Side-chain changes in a minibinder against a JAB domain-containing protein

The target is a JAB domain-containing protein from unclassified Candidatus Bathyarchaeota, possibly a single domain of it.

Target sequence: MEVLVDRGLLEEMLAFAKERHPKEAVMLLRGSVDREAITIKDYLFPPFATTNSISASYPIHMLPIDFSIVGSAHSHPSGSLEQSTQDIHNIYGRISLLMAYPYGLGDVVAYNKQAERLVIRVTG

Starting binder: QLTASELYKLAQKLGEKAAKEYGGEPVAFRPARKDNRLRVIVWDPKKNKRIYYFPVTDDKGRIIEDKIIEQ

All structures are computer models, and the binding effects are predicted from them rather than measured.

(1) The first candidate carries A11G in helix 1, G23N in a loop and R50F in strand 3. The starting binder has no reliable pose, so its contacts are unknown. The predicted binding call is a large gain, and this becomes the parent. F50 rests against target M62, L63 and P64, while G11 and N23 make no lasting contact. An aromatic ring plausibly suits this nonpolar patch better than arginine, although the changes are not tested separately.

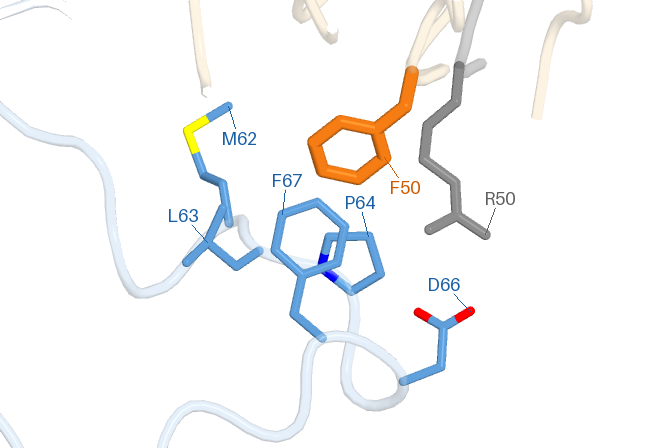
R50F is shown with target M62, L63, P64, D66 and F67, with the old side chain gray, the new one orange and target residues blue. The close-ups each come from a single predicted structure, whose polar contacts are dashed; a bond that most other predictions lack is treated as absent in the text.

(2) A4Y and Y8W alter helix 1, and P31R alters strand 1. In the parent, A4 touches target F16, Y8 touches target R20 and F45, and P31 touches target F16 and F45. The variant is expected to lose much affinity and is dropped. No dependable pose emerges, perhaps because the larger side chains crowd the target's aromatic patch.

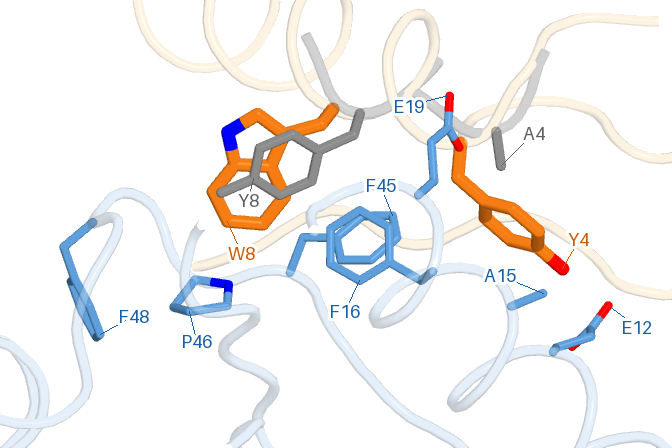
Y8W and A4Y are shown near target F16, E19, F45 and F48.

(3) P31K alone replaces the proline lying against target F16 and F45. In the model it probably impairs binding, and the parent stays. K31 only grazes target E12 and F45, and F50 loses target M62 and L63. A charged side chain seems a poor partner for the two phenylalanines.

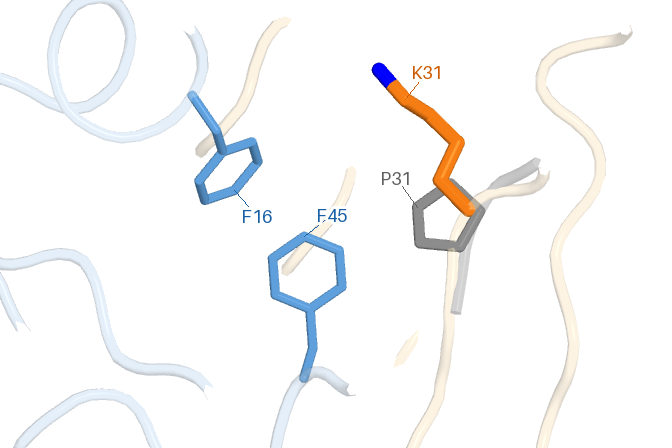
P31K is shown with target F16 and F45.

(4) This candidate combines A4G, E25I in strand 1, P31I and the loop change R33V. A4 and P31 meet the target's aromatic patch, E25 has no stable partner, and R33 touches target L9 and forms a salt bridge with target E12. The computed call is a loss, so the parent stands. G4 makes a backbone hydrogen bond to target E19, I25 reaches target M62 and I31 keeps target F45, but V33 holds nothing. The missing salt bridge may outweigh the new contacts.

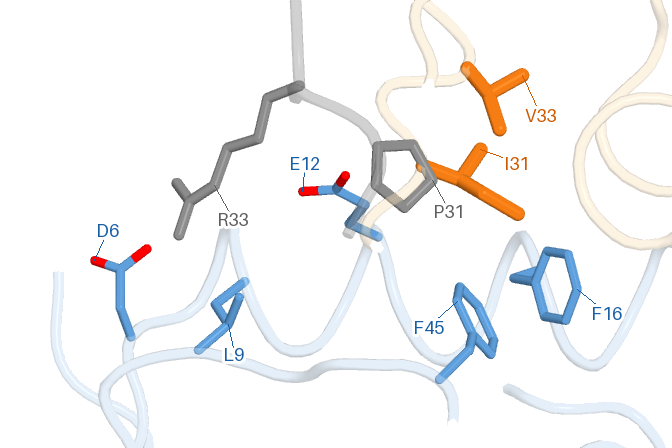
P31I and R33V are shown with target L9, E12, F16 and F45.

(5) R33A and F50V shorten the arginine paired with target E12 and the ring on target M62, L63 and P64. The variant is predicted to lose affinity and is set aside. The pose shifts, leaving A33 barely in reach of target E12 and V50 on target P64 and F67. Either the lost charge or the smaller nonpolar surface could be responsible.

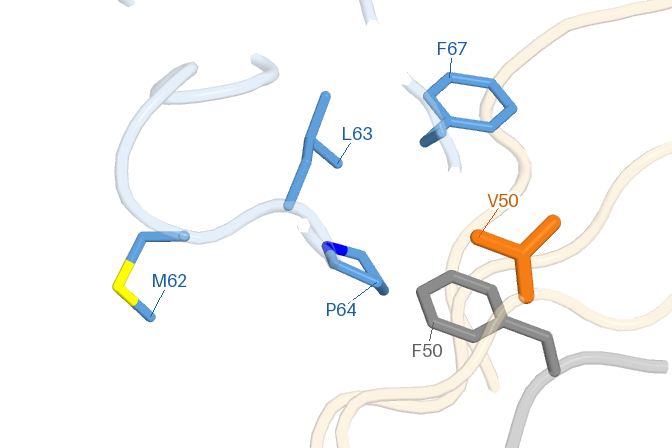
F50V is shown with target M62, L63, P64 and F67.

(6) Q12M changes a helix 1 residue that brushes target P47. R30K changes a strand 1 arginine that forms salt bridges with target E12 and D42, hydrogen-bonds to target Y43 and lies against target L44. Together they probably improve modelled binding, giving a new parent. M12 settles on target P47 and F48, while K30 retains the D42 bridge and the bond to the Y43 backbone. The gain may come from adding nonpolar contact while keeping the positive charge.

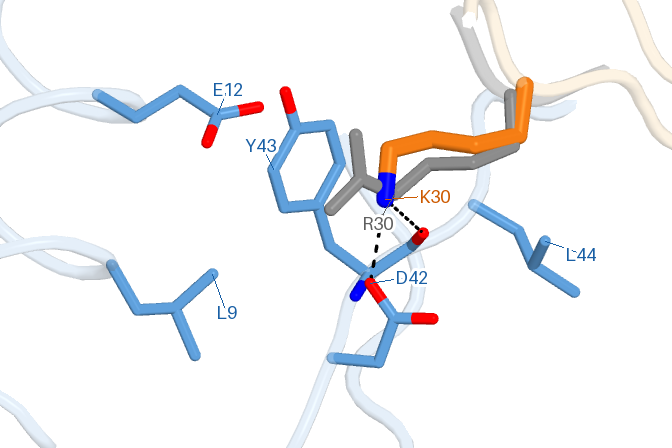
R30K is shown with target E12, D42, Y43 and L44.

(7) The changes are M12I, K30D, R33I and, in strand 2, R39G. M12 covers target P47 and F48, K30 and R33 pair with target D42 and E12, and R39 sits near the like-charged target R30. The predicted call is a large loss, and none is kept. The pose moves, I12 keeps only target P47, and I33 and G39 lack steady contacts. D30 pairs with target R30, but this apparently cannot make up for the salt bridges surrendered.

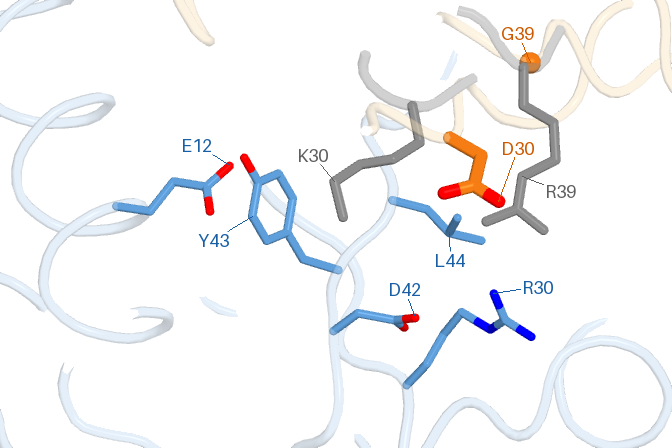
K30D and R39G are shown with target R30, D42, Y43 and L44.

(8) E6Q neutralizes a helix 1 residue with no regular target contact. The variant is expected to gain affinity and becomes the parent. Q6 also stays clear of the target, so the contacts do not explain the result.

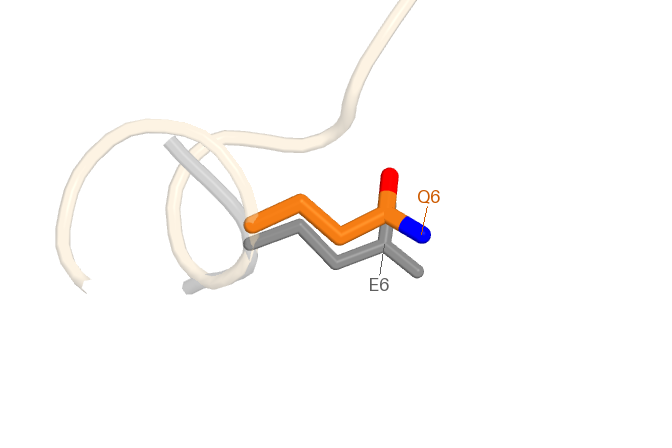
E6Q is shown, with no target residue close enough to draw.

(9) T3S, A4G and S5V alter the start of helix 1 and the loop before it, alongside E25I. T3 and A4 skim target E19, S5 touches it and bonds to it through the backbone, and E25 is unengaged. The set probably improves binding in the model and is carried forward. S3 hydrogen-bonds to target E19, and V5 keeps the backbone bond while adding contact with target F16 and R20. G4 and I25 touch the target only lightly. A closer fit around E19 is a plausible cause.

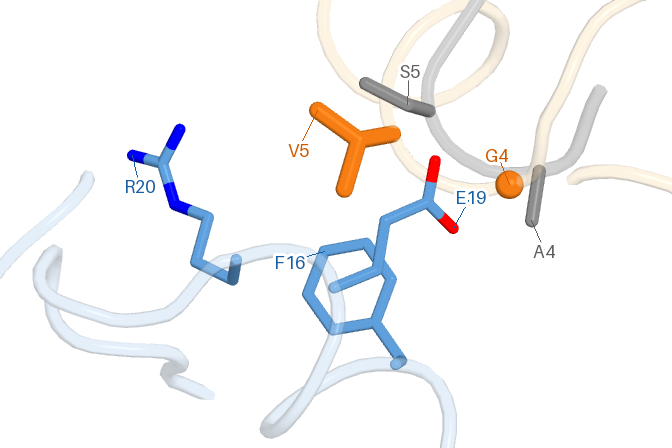
S5V and A4G are shown with target F16, E19 and R20.

(10) K30Q removes the charge from the lysine that pairs with target D42 and bonds to the target Y43 backbone. The computed call is a large loss, and lysine is retained. Q30 hydrogen-bonds to both residues but cannot form a salt bridge. Because this change stands alone, it strongly suggests that the charge itself matters.

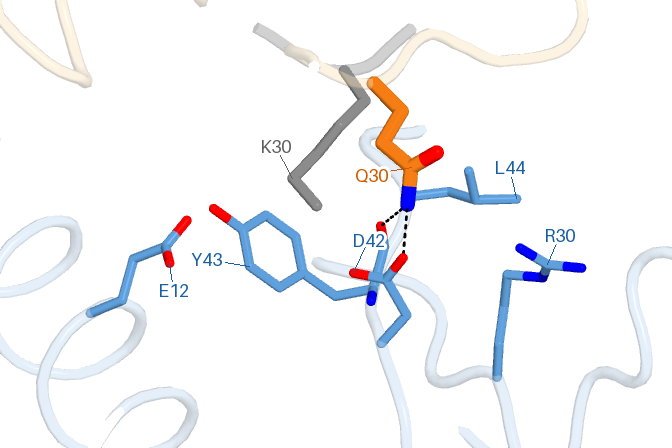
K30Q is shown with target D42, Y43 and L44.

(11) This candidate carries V5I, Y8M, A28G in strand 1 and W43F in strand 2. V5 and Y8 together cover target F16, E19, R20 and F45, while A28 touches target L44 and W43 touches target M62. The variant is predicted to lose much affinity and is discarded. I5 and G28 make only glancing contact, and M8 keeps just target R20. F43 adds target L63 and P64, but thinner packing on target F16, L44 and F45 likely counts for more.

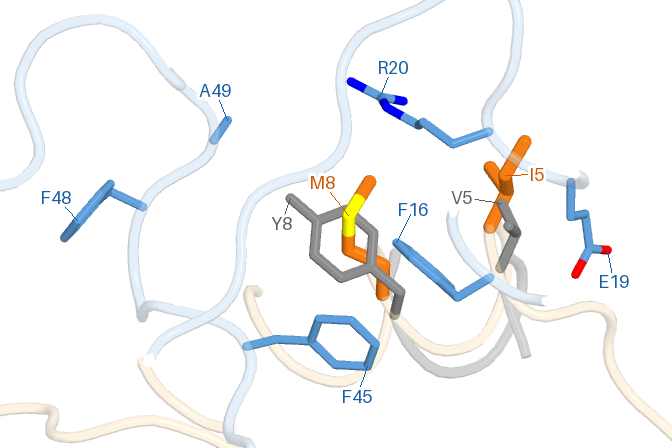
Y8M and V5I are shown with target F16, E19, R20 and F45.

(12) D44S changes a strand 2 residue with no persistent target contact. It probably makes no difference to predicted binding, and the parent is unchanged. S44 is equally unengaged, consistent with a position outside the interface.

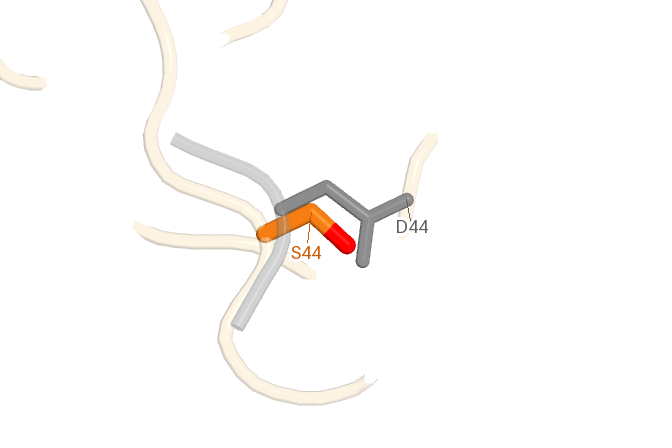
D44S is shown, with no target residue close enough to draw.

(13) E16K in helix 1 and P31I accompany F54Y and T57V in strand 3. Of the original residues, only P31 steadily touches the target, at F45. The predicted call is a gain, and all are adopted. I31 keeps that contact, and the others remain unengaged. Elsewhere, G4 bonds through its backbone to target E19, F50 gains target F67, and R33 trades target E12 for E19. No single change can be credited. A4G, E25I and P31I have now all appeared in improved candidates, which points to R33V as the likely liability in candidate 4.

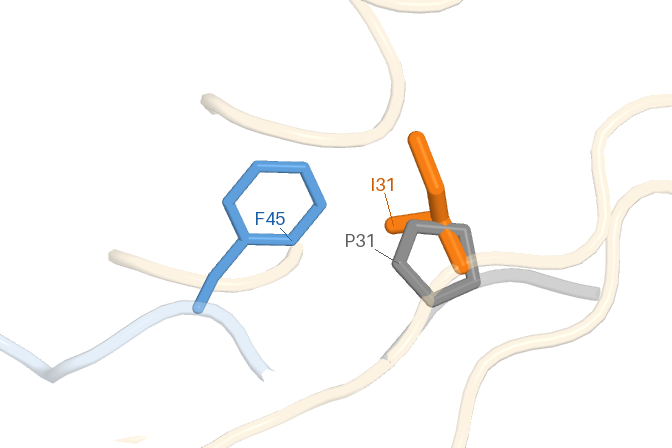
P31I is shown with target F45.

(14) I25V, K30M, R33Y and W43Y replace residues that meet target S57, D42, E19 and M62, respectively. The variant is expected to lose affinity and is not kept. V25 grazes target P59, M30 lies on target L44, Y33 lies on target E12, and Y43 keeps target M62. Packing apparently fails to substitute for the salt bridges of K30 and R33.

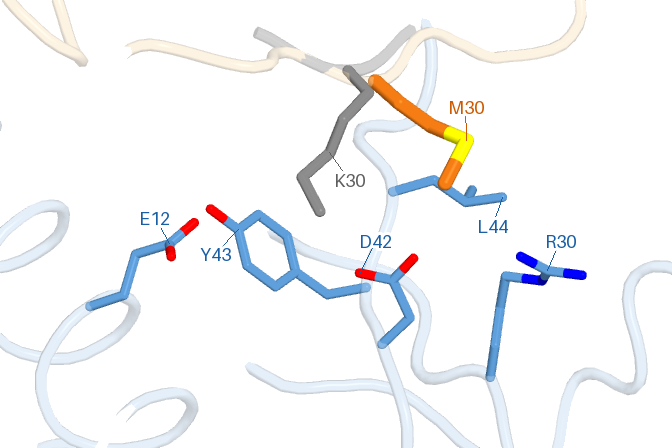
K30M is shown with target D42, Y43 and L44.

(15) G4P, K30Y and F50H replace the glycine bonded to target E19, the lysine paired with target D42, and the ring on target M62, D66 and F67. In the model they probably impair binding severely, and the parent remains. P4 has no amide hydrogen to donate, and both it and V5 lack the backbone bond to target E19. Y30 only packs against target L44, while H50 bonds to the target M62 backbone and touches P64 but leaves F67. Any of these losses could contribute.

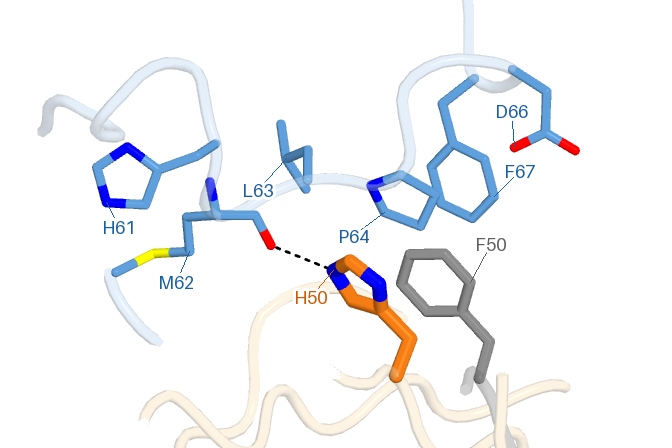
F50H is shown with target M62, P64, D66 and F67.

(16) K9Y changes a helix 1 residue that skims target R20, and F29Y and K30E alter strand 1. F29 packs against target F45 and pairs with its backbone, while K30 bridges to target D42. The computed call is a large loss, and the candidate is rejected. No reliable pose forms. Repulsion between E30 and target D42 is a likely factor, although the tyrosines may contribute.

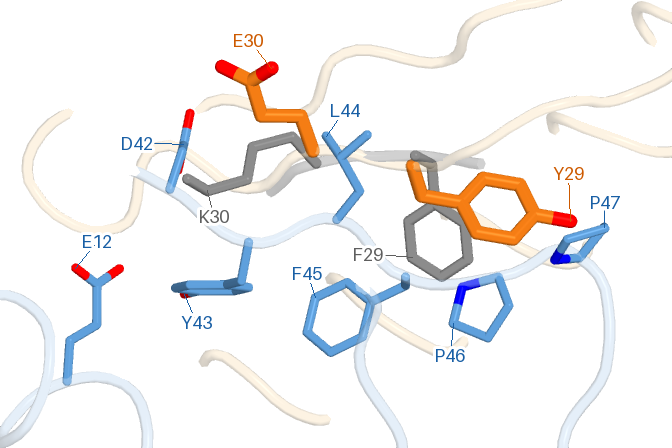
F29Y and K30E are shown with target D42, Y43, L44 and F45.

Candidate 13 is the best overall, with a confidently modelled interface and far better predicted binding than the start.

Final binder: QLSGVQLYKLGMKLGKKAAKEYNGIPVAFKIARKDNRLRVIVWDPKKNKFIYYYPVVDDKGRIIEDKIIEQ

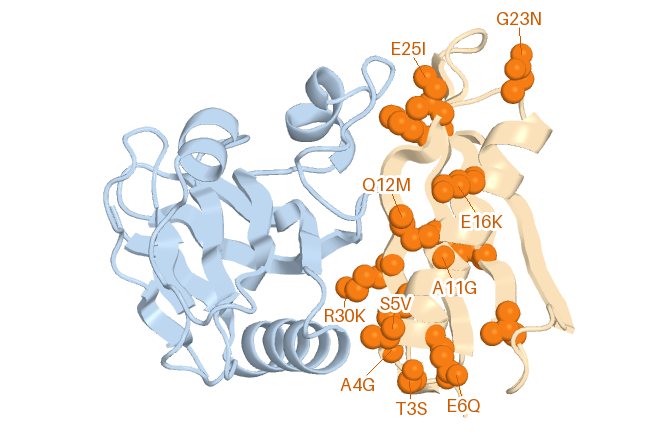
The final complex shows the target in pale blue, the binder in pale orange and side chains that differ from the start as orange spheres.

The predictions favor a binder whose strand 1 runs along target Y43 to F45, with F29 pairing backbone to backbone and a positive side chain at position 30 meeting target D42. Nonpolar and aromatic side chains surround this anchor. Y8, F29 and I31 cover target F45, A28 meets target L44, and M12 covers target P47 and F48. I41, W43, F50 and Y52 cover the patch around target M62 and F67. Target E19 is served by the S3 hydroxyl, the backbone at positions 4 and 5, and the positive charge of R33.

The predictions most clearly disfavor a neutral or acidic residue at binder position 30 and a positive one at 31. On weaker evidence from combined changes, they also argue against removing R33, replacing Y8 or F50, and placing proline or a bulky ring at position 4.